The target is the plasmid maintenance system killer protein from Pseudomonadota.

Target sequence: MIVSFADPETELIWSGRRSRKLPSDIQGVALRKLRLLNQARVLGDLRVPPGNRLEALRADRQGQHSIRINDQWRICFVWDDRGPINVEIVDYHG

Starting minibinder sequence: QPYTEEERRRLAEFYYSFYIEHFRISRADRRRLRELFRAFMRSPSERSFEELLRMFEELEREEEQ

Backbone model:
């Protein structure tokens, strides 16, 4: 189960509300990916659908992982023993 | 990393339930997904698991369009 969020917009989407700050076209997919993250038993579960593109992050996000929403947006999190913490929808402009 | 057969069964059940519950799936795609899932559960193999995973990826791709 998701333990904590790193930003209020991600938490708003998790609560079933619309964000005015995030693009409207990603919010449905984002919520479905958050539900997946909430239900995963181990980190490796998230690797099974290849479209998640589960990635261990580096540098300023070292210790975090991400799964894909689309080519531009990802969900970043820390995988803790209690569950995902610091869950955040991130503009992965690269 | 190769999965064990036990891991494949657990992941197949987990993702089958997840897609049925959270995705808008056409009647044809739901029938095909169920057939692939049942075929895997009857005769688990790396090949039947991969077929199931391809179906999951196809469903996600359709949602992105």
């Amino acid at each position: 189960m998701i333990v904590s969020f790193a930003d209020p917009e991600t938490e708003l989407i998790w609560s079933g509300r619309r964000s005015r700050k995030l693009p409207s076209d990603i919010q449905g997919v984002a919520l479905r990916k958050l539900r997946l993250l909430n239900q995963a038993r181990v980190l490796g579960d998230l690797r099974v659908p290849p479209g998640n593109r589960l990635e261990a992050l580096r540098a300023d996000r070292q210790g975090q992982h991400s799964i894909r929403i689309n080519d531009q947006w990802r969900i970043c999190f820390v995988w803790d023993d209690r569950g995902p913490i610091n869950v955040e929808i991130v503009d992965y402009h690269g | 990393q190769p999965y064990t057969e036990e891991e494949r069964r657990r992941l197949a059940e987990f993702y089958y339930s997840f897609y049925i519950e959270h995705f808008r799936i056409s009647r044809a795609d739901r029938r095909r997904l169920r057939e692939l899932f049942r075929a895997f559960m009857r005769s688990p193999s790396e090949r039947s698991f991969e077929e199931l995973l391809r179906m999951f990826e196809e469903l996600e791709r359709e949602e992105e369009q």

Every structure and binding outcome described here is a computational prediction, not a measurement.

What happens with F14M, in the binder's first helix, where Phe14 lies against the target's Leu36, Gln39 and Ala40?

Result: The substitution is predicted to stabilize the complex and gives the new running best. Met14 keeps only the Gln39 contact. Elsewhere, binder Tyr3 and Tyr15 gain hydrogen bonds to the target backbone, while binder His22 loses one to Gln39. The flexible methionine may let its neighbors settle more favorably.

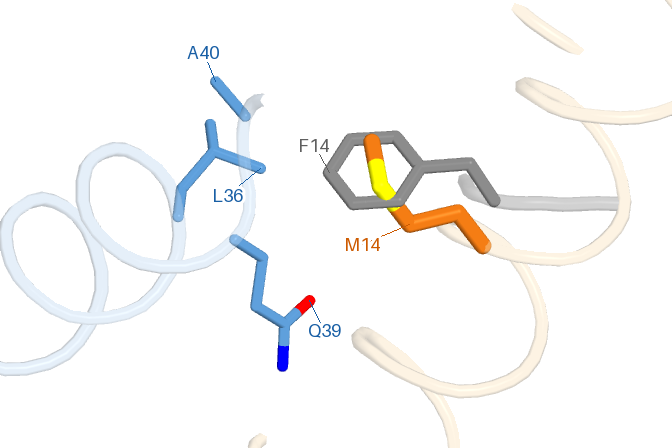
F14M beside target Leu36, Gln39 and Ala40, with the old side chain gray, the new one orange and target residues blue. Dashes in these pictures mark polar contacts in a single prediction; only those that persist from model to model count as bonds in the text.

Tyr3, in the binder's opening loop, hydrogen-bonds to the backbone of target Gly44 and rests on target Arg47 and Val48. What does Y3V do?

Result: It is predicted to destabilize the complex, so tyrosine stays. Val3 makes no lasting contact with the target, probably because it is short and has no hydroxyl to offer Gly44.

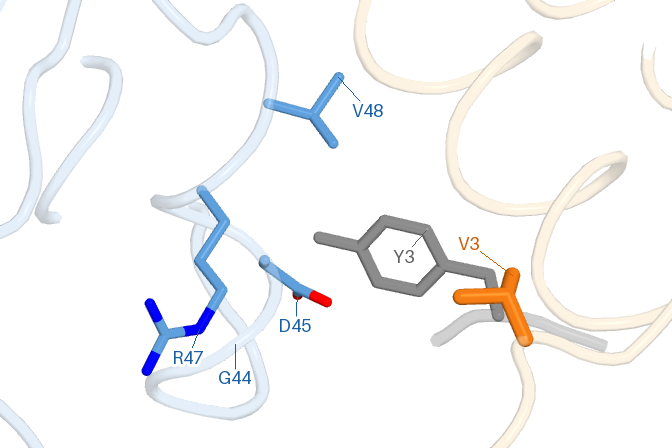
Y3V with target Gly44, Arg47 and Val48.

In the binder's third helix, Leu53 touches target Val48. How does the shorter side chain of L53V fare?

Result: This step is predicted to stabilize the complex and is carried forward. Val53 keeps the Val48 contact and adds target Pro49, suggesting that a compact hydrophobic group fits this loop more closely.

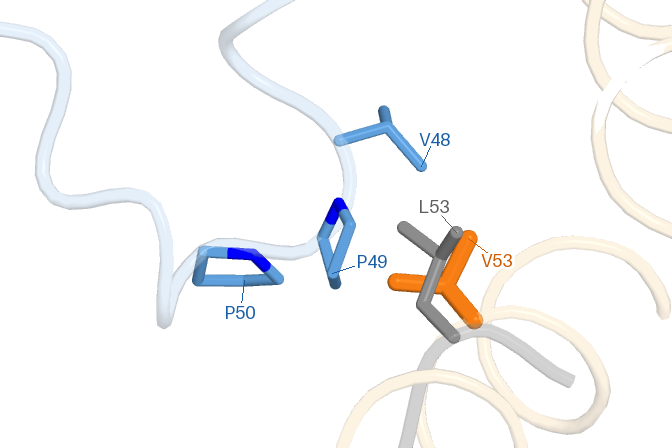
L53V with target Val48, Pro49 and Pro50.

One helical turn along, binder Phe56 only grazes target Val48 and Pro49. What follows from F56A?

Result: Removing the ring is predicted to destabilize the complex greatly, and the running best stands. Ala56 has no steady target contact, while binder Phe18 and Glu60 pick up contacts with target Arg32. The ring's light touch hardly explains so large an effect; it may also brace the binder's own helices.

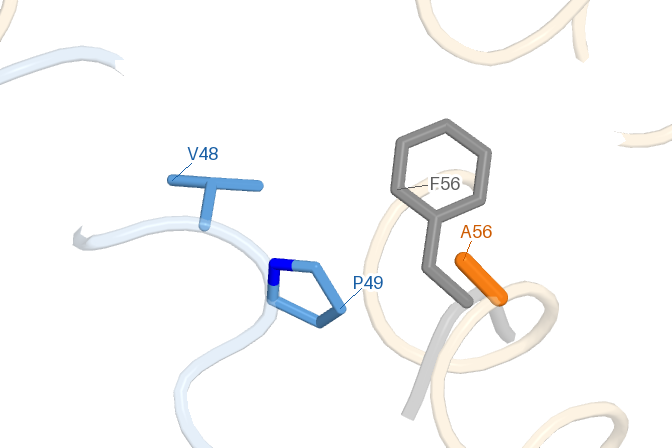
F56A with target Val48 and Pro49.

Near the end of that helix, binder Glu63 lies against target Arg32 and forms a salt bridge with it. What should we expect from E63Y?

Result: Predicted stability is about the same, and Glu63 is retained. Tyr63 merely brushes target Val29 and Arg32, so this salt bridge appears dispensable, as ion pairs exposed to water often are.

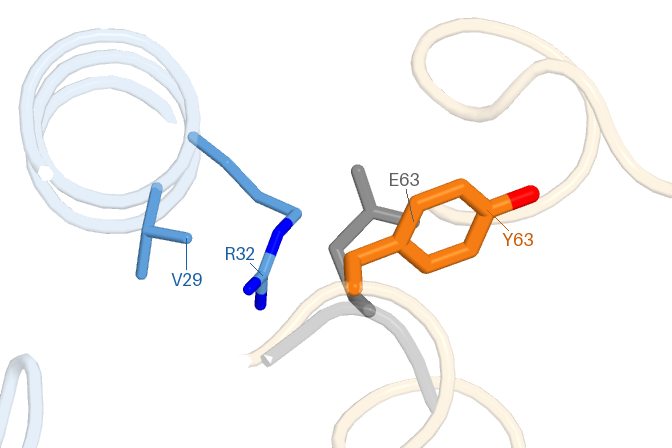
E63Y with target Val29 and Arg32.

Tyr15, in the binder's first helix, sits among target Leu36, Val48 and Pro49 and hydrogen-bonds to the target backbone at Asp45 and Val48. How does the complex respond to Y15E?

Result: Glutamate is predicted to destabilize it severely and is not kept. The binder can no longer be placed reliably on the target. A likely reason is that glutamate brings a charge into a hydrophobic patch and cannot donate a hydrogen bond as the tyrosine hydroxyl can.

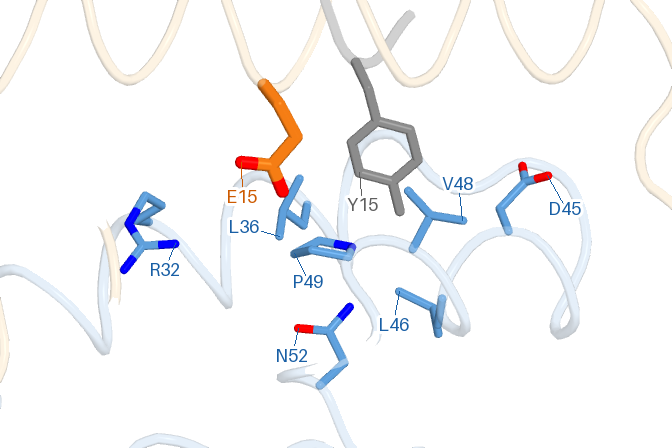
Y15E with target Leu36, Asp45, Val48 and Pro49.

Also in the first helix, binder Arg10 forms a salt bridge with target Asp45 and leans on target Arg41 despite their like charges. What comes of R10K, which keeps the positive charge?

Result: The substitution is predicted to destabilize the complex, so arginine remains. Lys10 still lies against Arg41 but loses the bridge to Asp45. It seems to keep the repulsion while giving up the attraction that offset it.

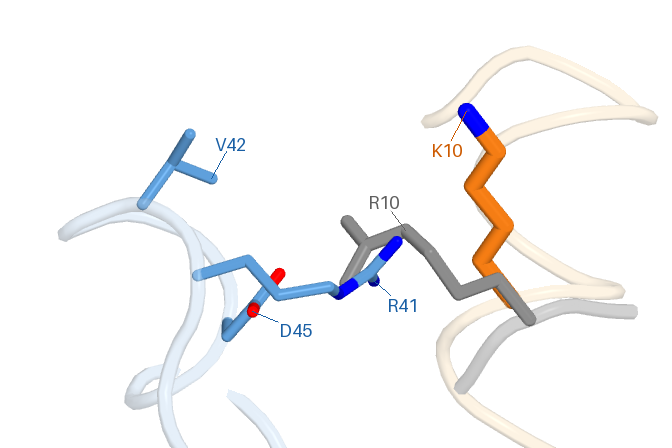
R10K with target Arg41, Val42 and Asp45.

Glu57, in the binder's third helix, contacts target Pro50 and hydrogen-bonds to the backbone of target Gly51. What if E57L makes it hydrophobic?

Result: The complex is predicted to be about as stable as before, and the running best is unchanged. Leu57 touches Pro50 without the hydrogen bond. Contacts elsewhere come and go, and gains such as binder Leu11 meeting target Val48 may balance the losses.

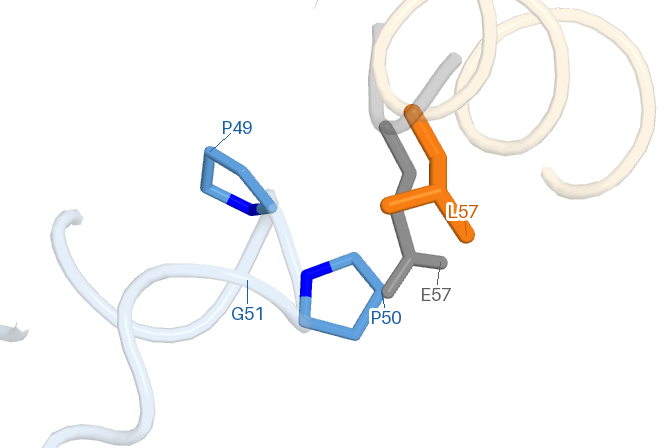
E57L with target Pro49, Pro50 and Gly51.

Back at binder Arg10, which pairs with target Asp45 beside the positive target Arg41, what does removing the charge through R10A do?

Result: Alanine is predicted to destabilize the complex strongly and is set aside. Ala10 scarcely reaches Arg41 and has no salt bridge. Losing both the bridge and the packing apparently outweighs any relief from repulsion, which would explain why lysine costs less.

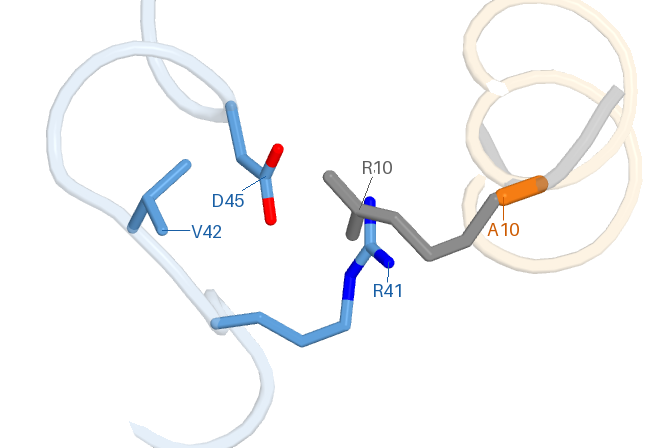
R10A with target Arg41, Val42 and Asp45.

How does F56K, a long charged side chain, compare with binder Phe56 and its light contact with target Val48 and Pro49?

Result: This step is predicted to destabilize the complex sharply, leaving Phe56 in place. No dependable binding arrangement emerges. Taken with the alanine variant, this suggests that the position needs hydrophobic bulk, perhaps for the binder's fold as much as for the interface.

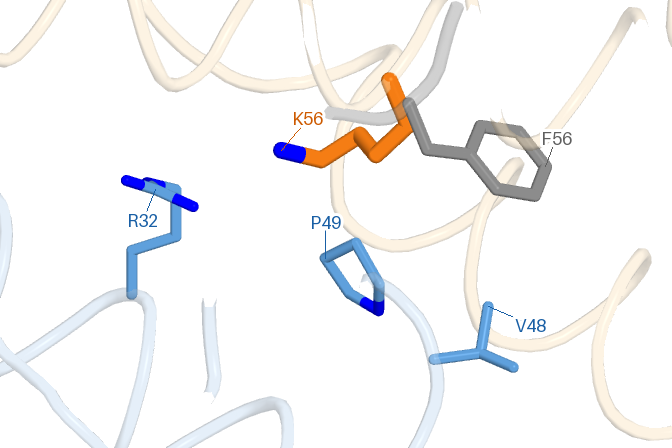
F56K with target Arg32, Val48 and Pro49.

Binder Tyr3 reaches target Arg47, Val48 and the Gly44 backbone. Arginine is also long and can donate hydrogen bonds, so where does Y3R land?

Result: It is predicted to destabilize the complex and is dropped. Arg3 finds no steady partner, and binder Tyr15 loses its bond to the Val48 backbone. Length apparently cannot replace the ring, and the target's Arg47 may repel the added charge.

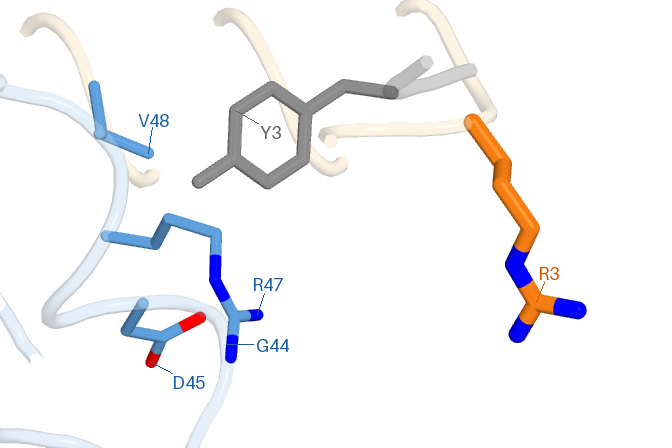
Y3R with target Gly44, Arg47 and Val48.

Binder Glu57 still meets target Pro50 and bonds to the Gly51 backbone. What is the effect of E57D, which shortens it by one carbon?

Result: Aspartate is predicted to stabilize the complex and joins the running best. Asp57 makes the same contacts, and the shifts elsewhere resemble those seen with leucine, so the contacts do not explain the gain. Possibly a shorter side chain gives up less freedom on binding.

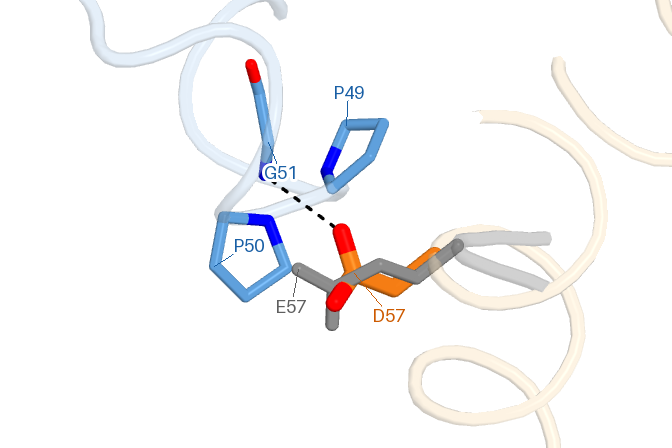
E57D with target Pro49, Pro50 and Gly51.

At the end of the binder's first helix, His22 rests on target Arg35 and hydrogen-bonds to it. What does H22N bring?

Result: The substitution is predicted to stabilize the complex, and it is kept. Asn22 preserves the hydrogen bond and now lies against target Arg32. A small neutral amide, whose oxygen accepts hydrogen bonds, plausibly suits the space between these arginines.

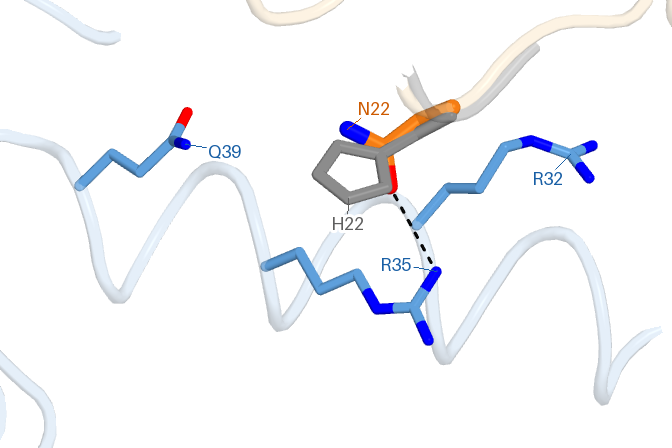
H22N with target Arg32, Arg35 and Gln39.

What happens when R10S puts a small polar group in place of binder Arg10, the partner of target Asp45 and neighbor of target Arg41?

Result: Serine is predicted to destabilize the complex greatly, so the running best holds. Ser10 hydrogen-bonds to Arg41, but that seems a poor exchange for the salt bridge and the packing of a long side chain.

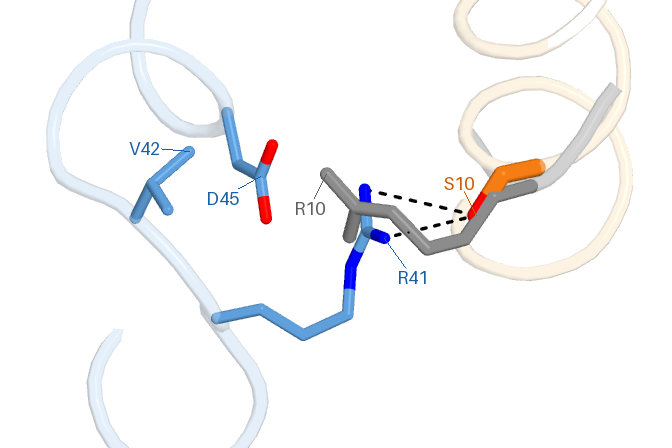
R10S with target Arg41, Val42 and Asp45.

Binder Asn22 touches target Arg32 and hydrogen-bonds to target Arg35. How does N22L, similar in size but nonpolar, turn out?

Result: It is predicted to destabilize the complex severely, and asparagine stays. Leu22 loses Arg35 and only skims Arg32, while binder Phe23 also parts from Arg32. Histidine and asparagine both bond to Arg35, so that polar link probably helps position this end of the helix.

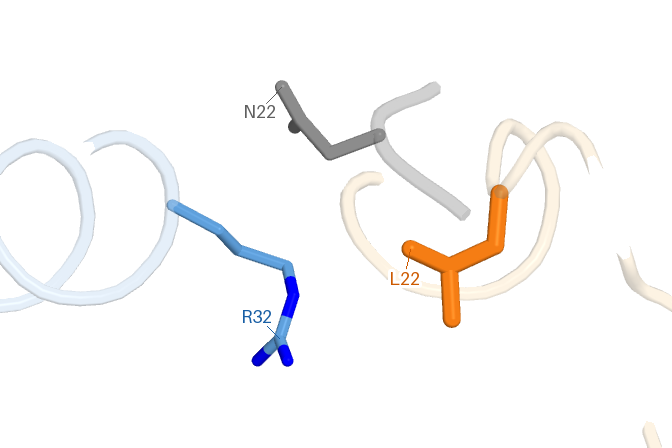
N22L with target Arg32, the old binder superimposed on the new pose.

Phe18, in the binder's first helix, now lies across target Arg32, Arg35 and Leu36. What do we get from F18N?

Result: Predicted stability is essentially unchanged, and Phe18 is retained. Asn18 touches Arg32 and Leu36 and hydrogen-bonds to both the side chain and backbone of Arg32. Binder Tyr15 gains a bond to target Asn52, while binder Tyr3 loses its contacts. The new polar links may roughly repay what is lost.

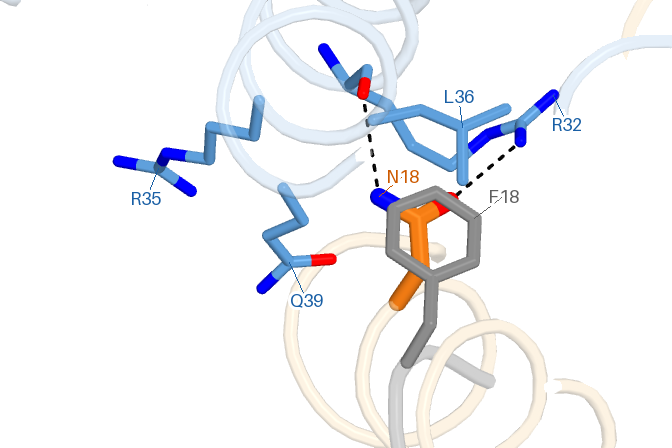
F18N with target Arg32, Arg35 and Leu36.

In the running best, binder Tyr3 bonds to the backbone of target Gly44 and touches target Val48. What about Y3T, which keeps a hydroxyl?

Result: Threonine is predicted to destabilize the complex and is not adopted. Like valine and arginine here, Thr3 makes no persistent target contact. Tyrosine's ring probably both supplies packing and holds the hydroxyl far enough out to reach Gly44.

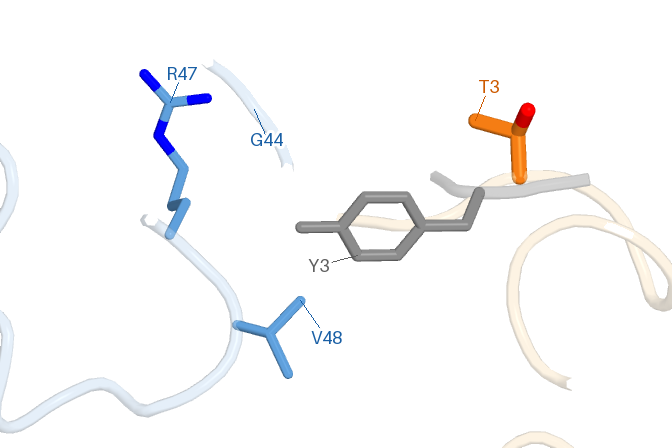
Y3T with target Gly44, Arg47 and Val48.

The best design overall carries F14M, H22N, L53V and E57D. It is predicted to form a far more stable complex than the starting design, with a confidently modelled interface.

Final sequence: QPYTEEERRRLAEMYYSFYIENFRISRADRRRLRELFRAFMRSPSERSFEELVRMFDELEREEEQ

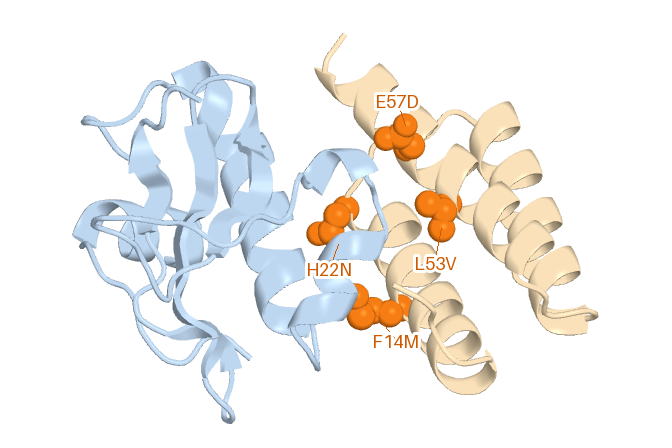
The final complex, with the target pale blue, the binder pale orange and side chains that differ from the start as orange spheres.

What, then, does this target want from a binder? The predictions favor hydrophobic cover around its Val48, supplied by binder Tyr3, Leu11, Tyr15, Phe49, Val53 and Phe56. Both tyrosines also hydrogen-bond to the target backbone, and position 53 prefers compact valine to leucine. Along the first helix, the favored residues are arginine at 10 to pair with target Asp45, methionine over phenylalanine at 14 beside target Gln39, and a small hydrogen-bond acceptor at 22 for target Arg35. In the third helix, aspartate does best of the residues tried at 57, next to target Pro50. Binder positions 18 and 63 each tolerate a quite different side chain.

The predictions weigh most heavily against a negative charge at binder position 15, a small or charged residue at 56, a short side chain at 10 and a nonpolar one at 22. Lysine at 10 and each replacement tried for Tyr3 carry smaller but clear predicted costs.